# Designing a minibinder against ribosomal protein L18e

The target is 50S ribosomal protein L18e from the DPANN group, or possibly one domain of it.

Target sequence: MNEISKTTLKKRSKNKTAPELVETISLALKNPAWLSVTKILSGPTRSFSAINLDNIDSKTKAGDTVLIPGKVLSKGELTKKLRIVALSFSEKVKEKVKESKSELVTILEEIKKNPKFEGIKLITNTK

Starting binder sequence: SLIMEVERMLSQAKTMDEFYDIADEVLRMIFEGPVSREEREEAIALIFKYRRIVEEREAAAAQ

Structure prediction before any mutation:
């Protein structure tokens, strides 16, 4: 087994969230201020964060922009207006944030708007 | 092997622009292609290794 052709590689894998994750990592890699996020997202999935709304709410002030390198989960409530940046959001999170008028943004979108990583509070499971 | 091919590709970059183009191809190979978790992790480590190498070369050449 010596080399893998480009054709073989393309035929094997096609999918789903992988292209969006690849696009996110690629763009983050080009923006040095996002290096710590880049390293998390390019690493093993078990290193991604999974953080509930009540934990986000307890660590934030109204108007904050926070980034979770991973998934936002729906336990608890938000009591204030936030901009929440993450890789993905559960469907229930999308419904719950309408009441606090919080904004949900993907990491890919945020890198495009904010390549210098300014004003973002990073929240991880490990702190 | 895949890891030898990835390192060969990354070692060709002389500028950061070239590095980003090659890294994009490597990322596509390892996330879209038939690779093991260990191979993906090794390729990612090589991306960061060569990012530093190319960045340092570019900084030195600018002085």
């Amino acid at each position: 087994m010596n080399e893998i052709s480009k054709t073989t590689l393309k035929k094997r894998s096609k999918n789903k969230t992988a292209p969006e994750l690849v696009e996110t990592i690629s763009l983050a890699l080009k923006n040095p201020a996002w290096l710590s996020v880049t390293k998390i997202l390019s690493g093993p999935t078990r290193s991604f964060s999974a953080i509930n709304l009540d934990n986000i709410d307890s660590k934030t002030k109204a108007g904050d922009t926070v980034l979770i390198p991973g998934k936002v989960l729906s336990k608890g409530e938000l009591t204030k207006k936030l901009r929440i940046v993450a890789l993905s959001f559960s469907e229930k999170v999308k419904e719950k944030v309408k009441e606090s008028k919080s904004e949900l943004v993907t990491i890919l979108e945020e890198i495009k708007k904010n390549p210098k990583f300014e004003g973002i509070k990073l929240i991880t499971n490990t702190k | 092997s895949l890891i030898m091919e990835v390192e060969r590709m990354l070692s060709q970059a002389k500028t950061m622009d070239e590095f980003y183009d090659i890294a994009d191809e490597v990322l596509r190979m390892i996330f879209e292609g038939p690779v093991s978790r260990e191979e993906r992790e090794e390729a990612i480590a090589l991306i960061f290794k060569y990012r530093r190498i190319v960045e340092e070369r570019e900084a030195a050449a600018a002085q």

All structures and binding effects described here come from computational prediction rather than measurement.

## 1. Binder positions 25 and 33

Are Glu25 to Lys and Gly33 to Asn together predicted to hurt or help binding? They help. Position 25, in helix 2, has no steady target contact before or after. Gly33, in a loop, grazes the target's Arg12 and Ser13, while Asn33 makes no steady contact, and binder Asp24 loses its salt bridge to target Lys30. These contacts do not explain the gain. Both substitutions carry forward into the running best.

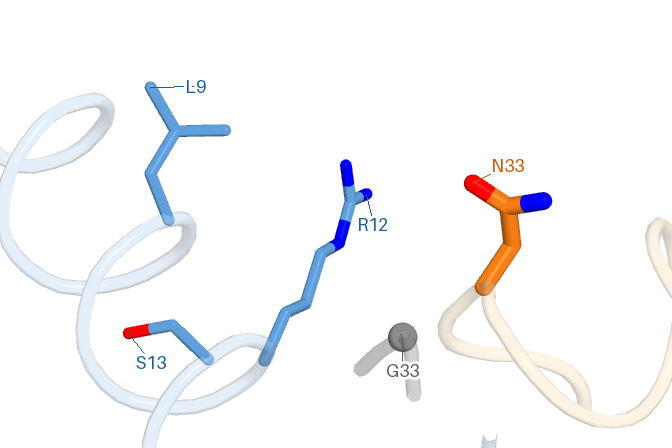
Gly33 to Asn near target Leu9, Arg12 and Ser13, with the old residue gray, the new one orange and the target's residues blue. The close-ups each come from a single predicted structure, whose polar contacts are dashed; the description keeps to bonds found in a majority of the models.

## 2. Binder positions 31 and 48

Do Phe31 to Thr and Phe48 to Ala raise predicted binding? They don't; they lower it sharply, and the variant cannot be placed confidently on the target. In the running best, Phe31 in helix 2 packs against the target's Leu21, Val22 and Ile25. Phe48 in helix 3 covers the target's Leu29, Leu35, Thr38 and Lys39. Smaller side chains probably leave these largely nonpolar patches unfilled, though the two effects cannot be separated.

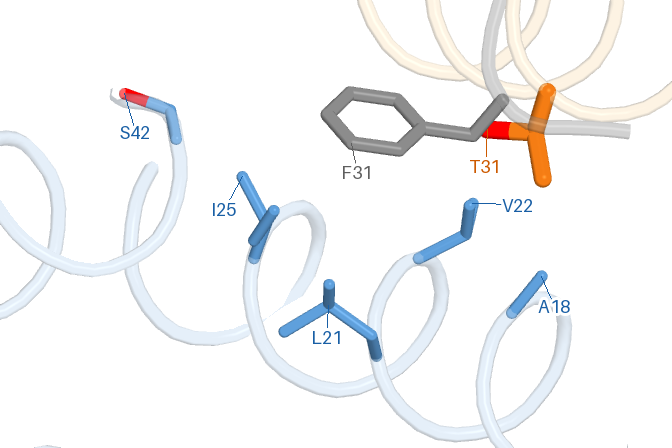
Phe31 to Thr, overlaid on the earlier pose, near target Leu21, Val22 and Ile25.

## 3. Binder position 48

Is Phe48 to Arg likely to make the binder stickier? No, likely far less sticky, with no reliable binding arrangement. This substitution alone removes the helix 3 ring that lies against the target's Leu29, Leu35, Thr38 and Lys39. Arginine is long but positively charged, probably a poor match for the leucines and for the like charge of Lys39.

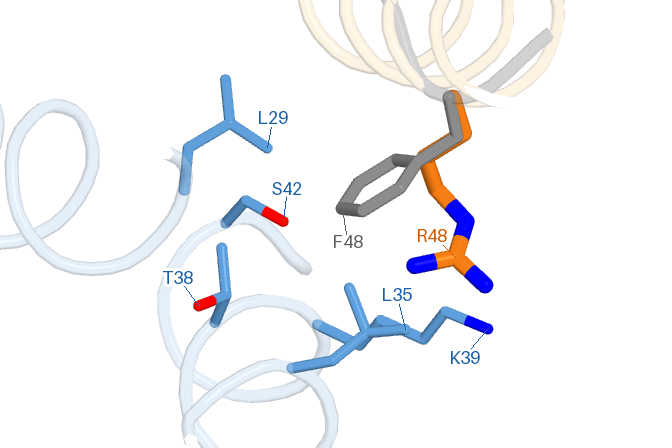
Phe48 to Arg, overlaid on the earlier pose, near target Leu29, Leu35, Thr38 and Lys39.

## 4. Binder positions 31, 44 and 51

Do Phe31 to Glu, Ile44 to Val and Arg51 to Tyr hurt or help in the model? They hurt badly, leaving the binder's placement uncertain. In helix 3 of the running best, Ile44 rests on target Ser42, and Arg51 hydrogen-bonds to the backbone of target Leu29. Putting a charge where Phe31 meets the target's Leu21, Val22 and Ile25 is plausibly costly, but any of the substitutions could contribute.

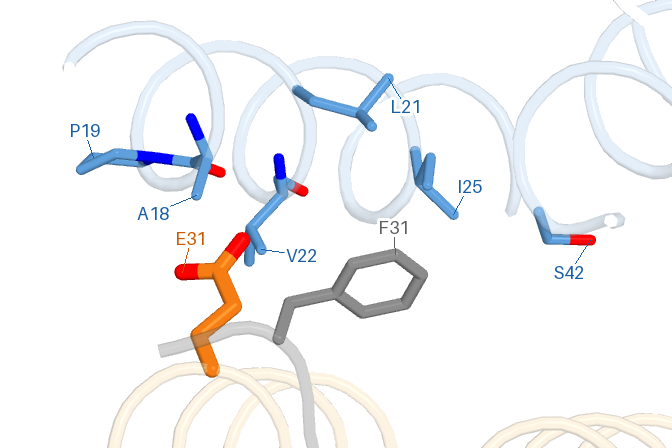
Phe31 to Glu, overlaid on the earlier pose, near target Leu21, Val22 and Ile25.

## 5. Binder position 27

Does Leu27 to Val raise computed binding? It doesn't; binding falls steeply, and no dependable pose emerges. Leu27, in helix 2, packs against the target's Ile25 and Ser26. Valine is also hydrophobic, but it is shorter, branches next to the backbone and suits helices less well. Reach and shape therefore seem to matter here.

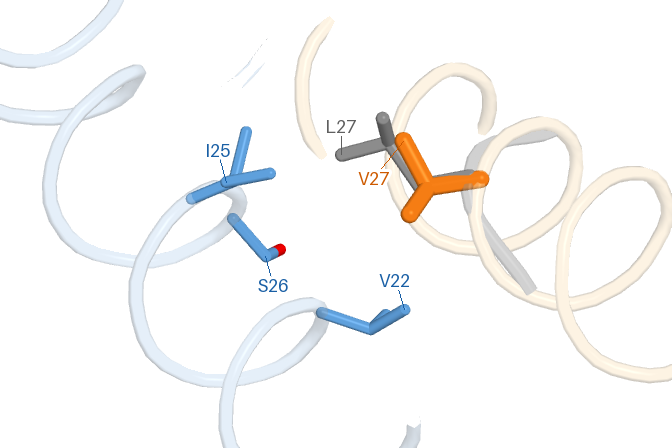
Leu27 to Val, overlaid on the earlier pose, near target Val22, Ile25 and Ser26.

## 6. Binder positions 24, 34 and 48

Are Asp24 to Tyr, Pro34 to Tyr and Phe48 to Leu likely to make the binder stickier? No, likely much less sticky, and the binder shifts on the target. In helix 2, Tyr24 trades the aspartate's hydrogen bond to target Ser26 for packing on Val22 and Glu23 and a hydrogen bond to Glu23. Loop position 34 has no steady contact either way. Leu48 keeps target Lys39 but loses Leu29, Leu35 and Thr38, a possible source of the decline.

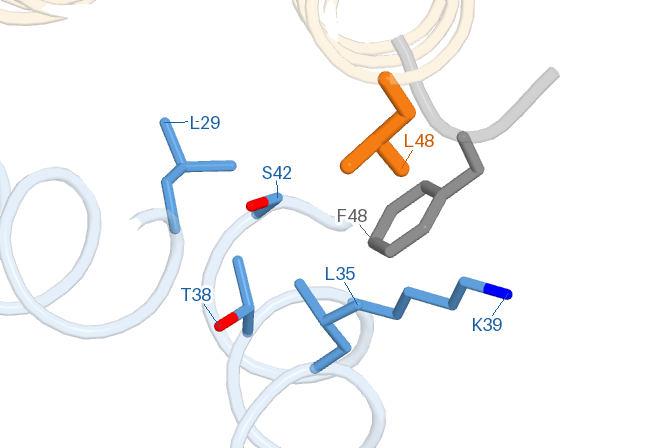
Phe48 to Leu near target Leu29, Leu35, Thr38 and Lys39.

## 7. Binder position 20

Is Tyr20 to Asp expected to hurt or help? It hurts greatly, and the model finds no convincing placement. Tyr20, in helix 2, lies against the target's Leu29 and Lys30. Aspartate might in principle pair with the lysine, but it is short and charged, and probably cannot replace the ring's nonpolar packing.

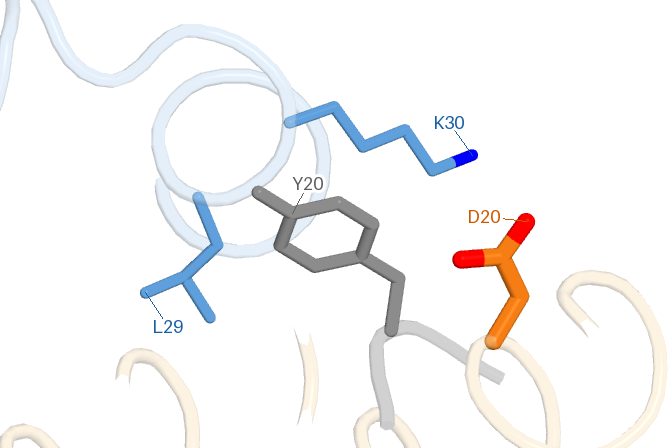
Tyr20 to Asp near target Leu29 and Lys30.

## 8. Binder position 20

Does Tyr20 to Leu raise predicted binding? It doesn't; binding is about flat. Leu20 packs on the target's Leu29 and Lys30 as tyrosine does, while the contact with target Leu35 passes from binder Phe48 to Arg51. Set beside the aspartate result, this suggests that position 20 needs nonpolar bulk more than a ring or hydroxyl. The running best keeps Tyr20.

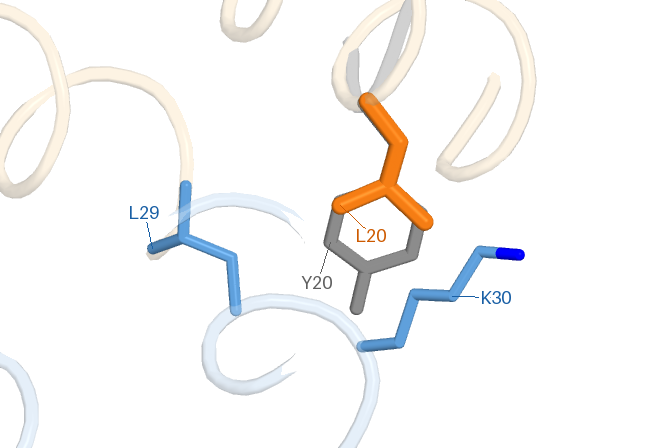
Tyr20 to Leu near target Leu29 and Lys30.

## 9. Binder position 24

Is Asp24 to Tyr on its own likely to make the binder stickier? Yes, likely stickier. The hydrogen bond to target Ser26 gives way to packing on the target's Val22 and Glu23, plus a hydrogen bond to Glu23. Binder Leu27 also gains contact with target Val22. Tyrosine seems to suit this site by offering both a broad ring and a polar tip. The loss in variant 6 thus probably comes from its other substitutions. Tyr24 joins the running best.

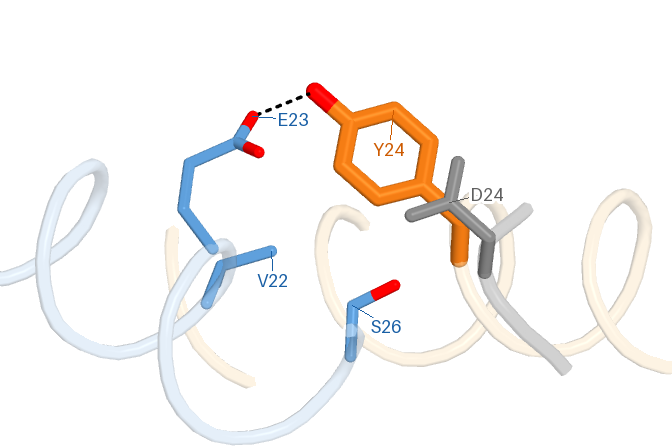
Asp24 to Tyr near target Val22, Glu23 and Ser26.

## 10. Binder positions 32, 33 and 51

Are Glu32 to Ile, Asn33 to Gly and Arg51 to Ile predicted to hurt or help? They help. In helix 2, Ile32 packs on target Pro19 as the glutamate does, perhaps offering a better nonpolar match. Position 33 returns to glycine, still without steady contact. Ile51 only brushes target Leu29, giving up the arginine's packing and backbone hydrogen bond, and binder Phe19 also loses contact with Leu29. No single substitution can be credited, and all three carry forward.

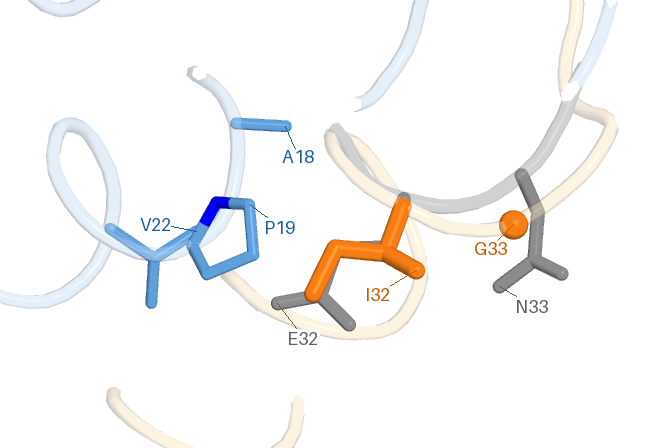
Glu32 to Ile and Asn33 to Gly near target Ala18, Pro19 and Val22.

## 11. Binder positions 20 and 31

Do Tyr20 to Leu and Phe31 to Met raise modelled binding? They don't; it drops heavily, with no trustworthy pose. In the running best, Phe31 contacts the target's Leu21, Val22, Ile25 and Ser42. Because Leu20 is tolerated in variant 8, albeit in an earlier background, methionine is the likelier cause. Its flexible chain may fill this patch less well than a flat, rigid ring.

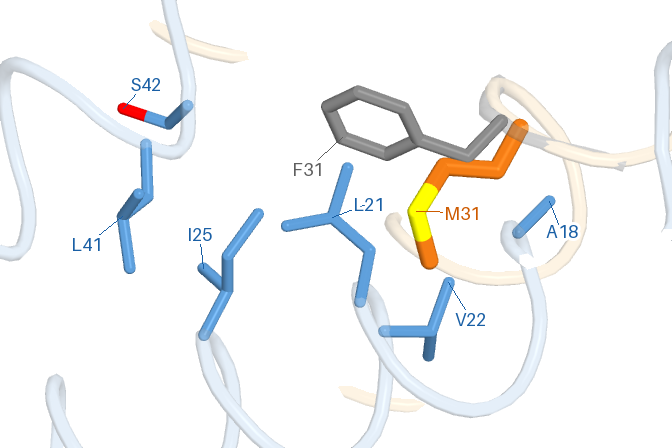
Phe31 to Met, overlaid on the earlier pose, near target Leu21, Val22, Ile25 and Ser42.

## 12. Binder position 31

Is Phe31 to Pro likely to make the binder stickier? No, likely far less sticky, and its position on the target becomes uncertain. Proline removes the aromatic ring that covers the target's Leu21, Val22, Ile25 and Ser42. It also lacks a backbone amide hydrogen and may distort helix 2, so the loss could reflect both packing and folding.

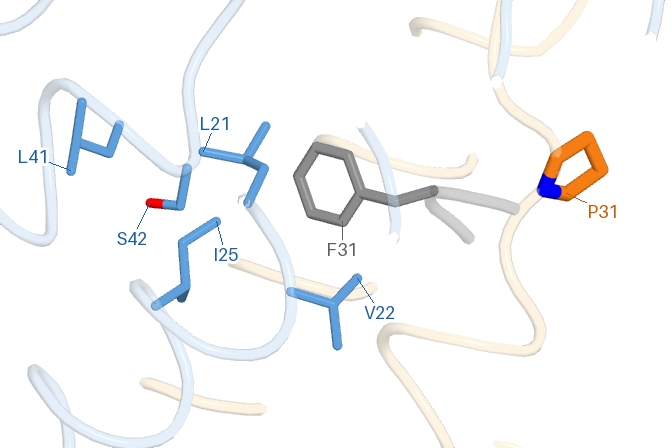
Phe31 to Pro, overlaid on the earlier pose, near target Leu21, Val22, Ile25 and Ser42.

## 13. Binder positions 20, 44 and 48

Do Tyr20 to Phe, Ile44 to Glu and Phe48 to Lys hurt or help predicted binding? They hurt severely, and no reliable complex emerges. Phe20 retains a ring at the position facing target Leu29 and Lys30. The other substitutions put charges where Ile44 meets target Ser42 and where Phe48 covers the patch around target Leu35. Lys48 echoes the arginine of variant 3, making it a reasonable but unproven suspect.

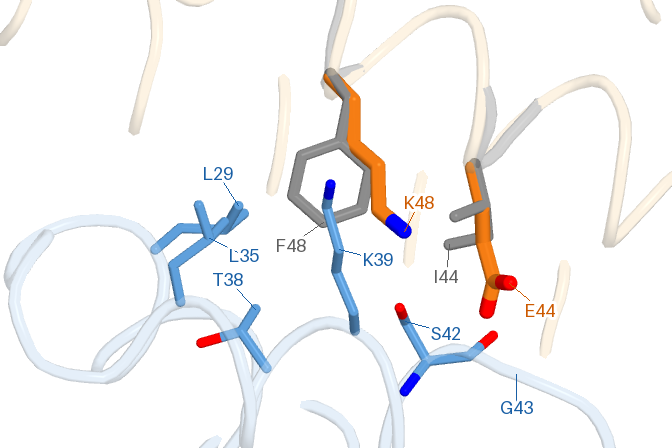
Phe48 to Lys and Ile44 to Glu, overlaid on the earlier pose, near target Leu35, Thr38, Lys39 and Ser42.

## 14. Binder positions 32 and 47

Do Ile32 to Arg and Ile47 to Leu raise computed binding? They don't; they lower it greatly. Ile32 packs on target Pro19, and Ile47, in helix 3, on target Leu29, but neither replacement holds a steady contact. Arginine may be too long and mobile to settle on the proline, while leucine's different branching may miss Leu29. Either loss could matter.

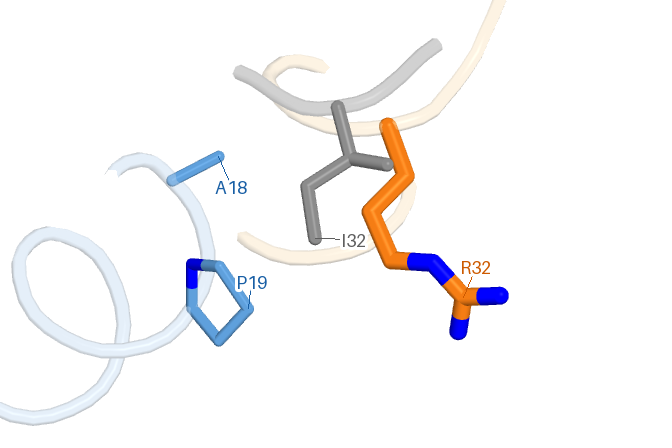
Ile32 to Arg near target Ala18 and Pro19.

## 15. Binder positions 20, 28 and 44

Are Tyr20 to Gln, Arg28 to Asn and Ile44 to Trp likely to make the binder stickier? No, likely much less sticky, with no convincing placement. Arg28, in helix 2, only grazes target Val22, so it has little contact to lose. Polar glutamine may pack poorly on the target's Leu29 and Lys30, and tryptophan may crowd the space by target Ser42. Their separate effects are unknown.

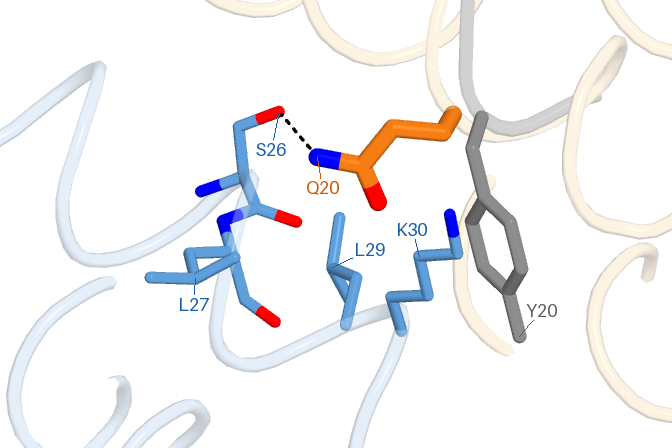
Tyr20 to Gln near target Ser26, Leu27, Leu29 and Lys30.

## 16. Binder positions 23 and 24

Are Ala23 to Val and Tyr24 to Met expected to hurt or help? They hurt a great deal. Position 23, in helix 2, just brushes target Leu29 either way. Met24 rests on target Ser26, abandoning the tyrosine's packing on Val22 and Glu23 and its hydrogen bond. Binder Ile32 also loses target Pro19, and binder Phe48 loses target Thr38. Removing the tyrosine plausibly loosens the interface, though the bulkier Val23 may contribute.

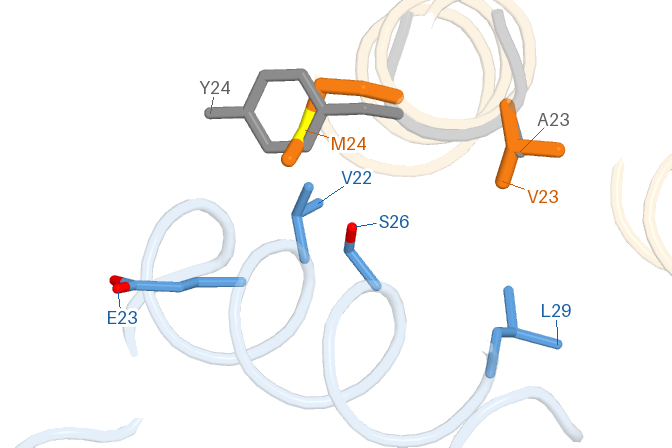
Tyr24 to Met and Ala23 to Val near target Val22, Glu23, Ser26 and Leu29.

## 17. Binder positions 24 and 32

Do Tyr24 to Val and Ile32 to Arg raise predicted binding? They don't; it falls sharply, and the binder moves on the target. Val24 only skims target Ser26, apparently too short to reach Val22 and Glu23, and its side chain cannot form a hydrogen bond. Arg32 makes only glancing contact with target Pro19. Both positions lose packing, so the decline cannot be assigned to one.

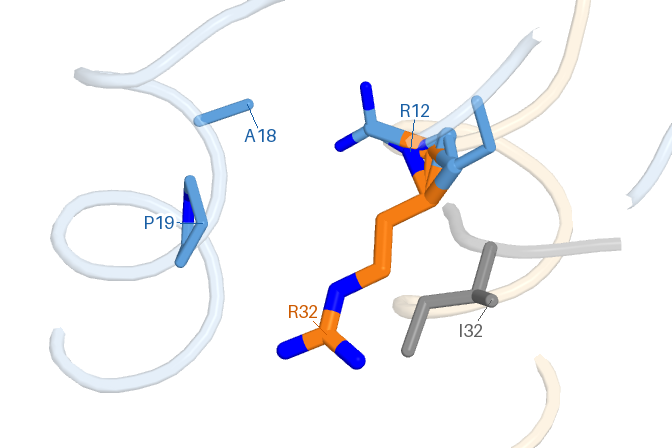
Ile32 to Arg near target Arg12, Ala18 and Pro19.

## 18. Binder positions 27, 28 and 31

Are Leu27 to Val, Arg28 to Lys and Phe31 to Ala likely to make the binder stickier? No, likely far less sticky, without a dependable pose. Lys28 preserves the charge at a position that hardly meets the target. Leu27 and Phe31, however, together cover the target's Leu21, Val22, Ile25, Ser26 and Ser42, and shrinking both probably hollows out the interface. Val27 alone causes a large predicted loss in variant 5.

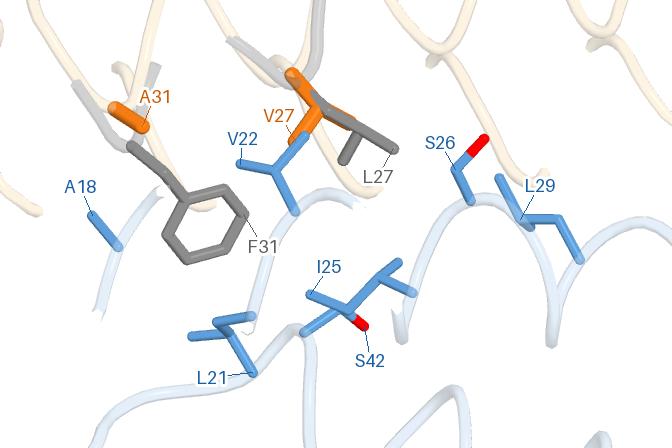
Phe31 to Ala and Leu27 to Val, overlaid on the earlier pose, near target Leu21, Val22, Ile25 and Ser26.

## The best design and what the predictions favor

Variant 10 is the best overall, with a confidently modelled interface and far better predicted binding than the start. It carries Asp24 to Tyr, Glu25 to Lys, Glu32 to Ile and Arg51 to Ile.

Final binder sequence: SLIMEVERMLSQAKTMDEFYDIAYKVLRMIFIGPVSREEREEAIALIFKYIRIVEEREAAAAQ

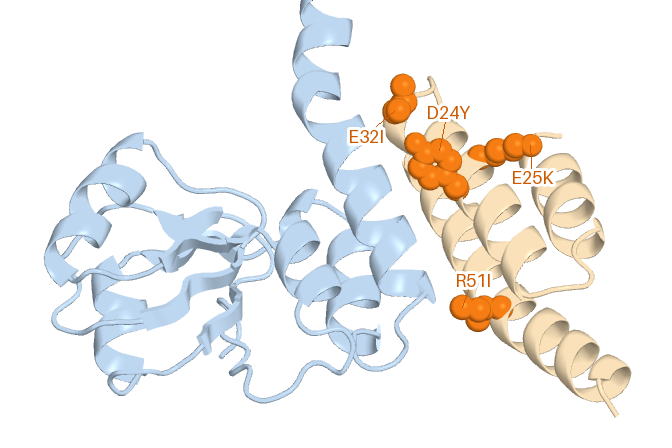
The final complex, with the target pale blue, the binder pale orange and side chains that differ from the start as orange spheres.

The predictions favor large, mostly nonpolar side chains on binder helices 2 and 3, laid against the target's helices. Binder Phe31 covers target Leu21, Val22, Ile25 and Ser42, and binder Phe48 covers target Leu29, Leu35, Thr38 and Lys39. Every variant replacing either ring fares much worse. Binder position 27 favors leucine over valine against target Val22, Ile25 and Ser26.

Binder position 24 favors tyrosine, which packs on target Val22 and Glu23 and hydrogen-bonds to Glu23. Position 20 accepts tyrosine or leucine against target Leu29 and Lys30. Isoleucines at binder positions 32, 44 and 47 meet target Pro19, Ser42 and Leu29 respectively, although none is tested alone. The starting salt bridge to target Lys30 and hydrogen bond to the Leu29 backbone appear dispensable.

The predictions argue against shrinking the main packing residues, putting charges at binder positions 20, 31 or 48, or placing proline at 31, and more tentatively against arginine at 32. Even a swap between hydrophobic residues can be costly when it changes reach or shape.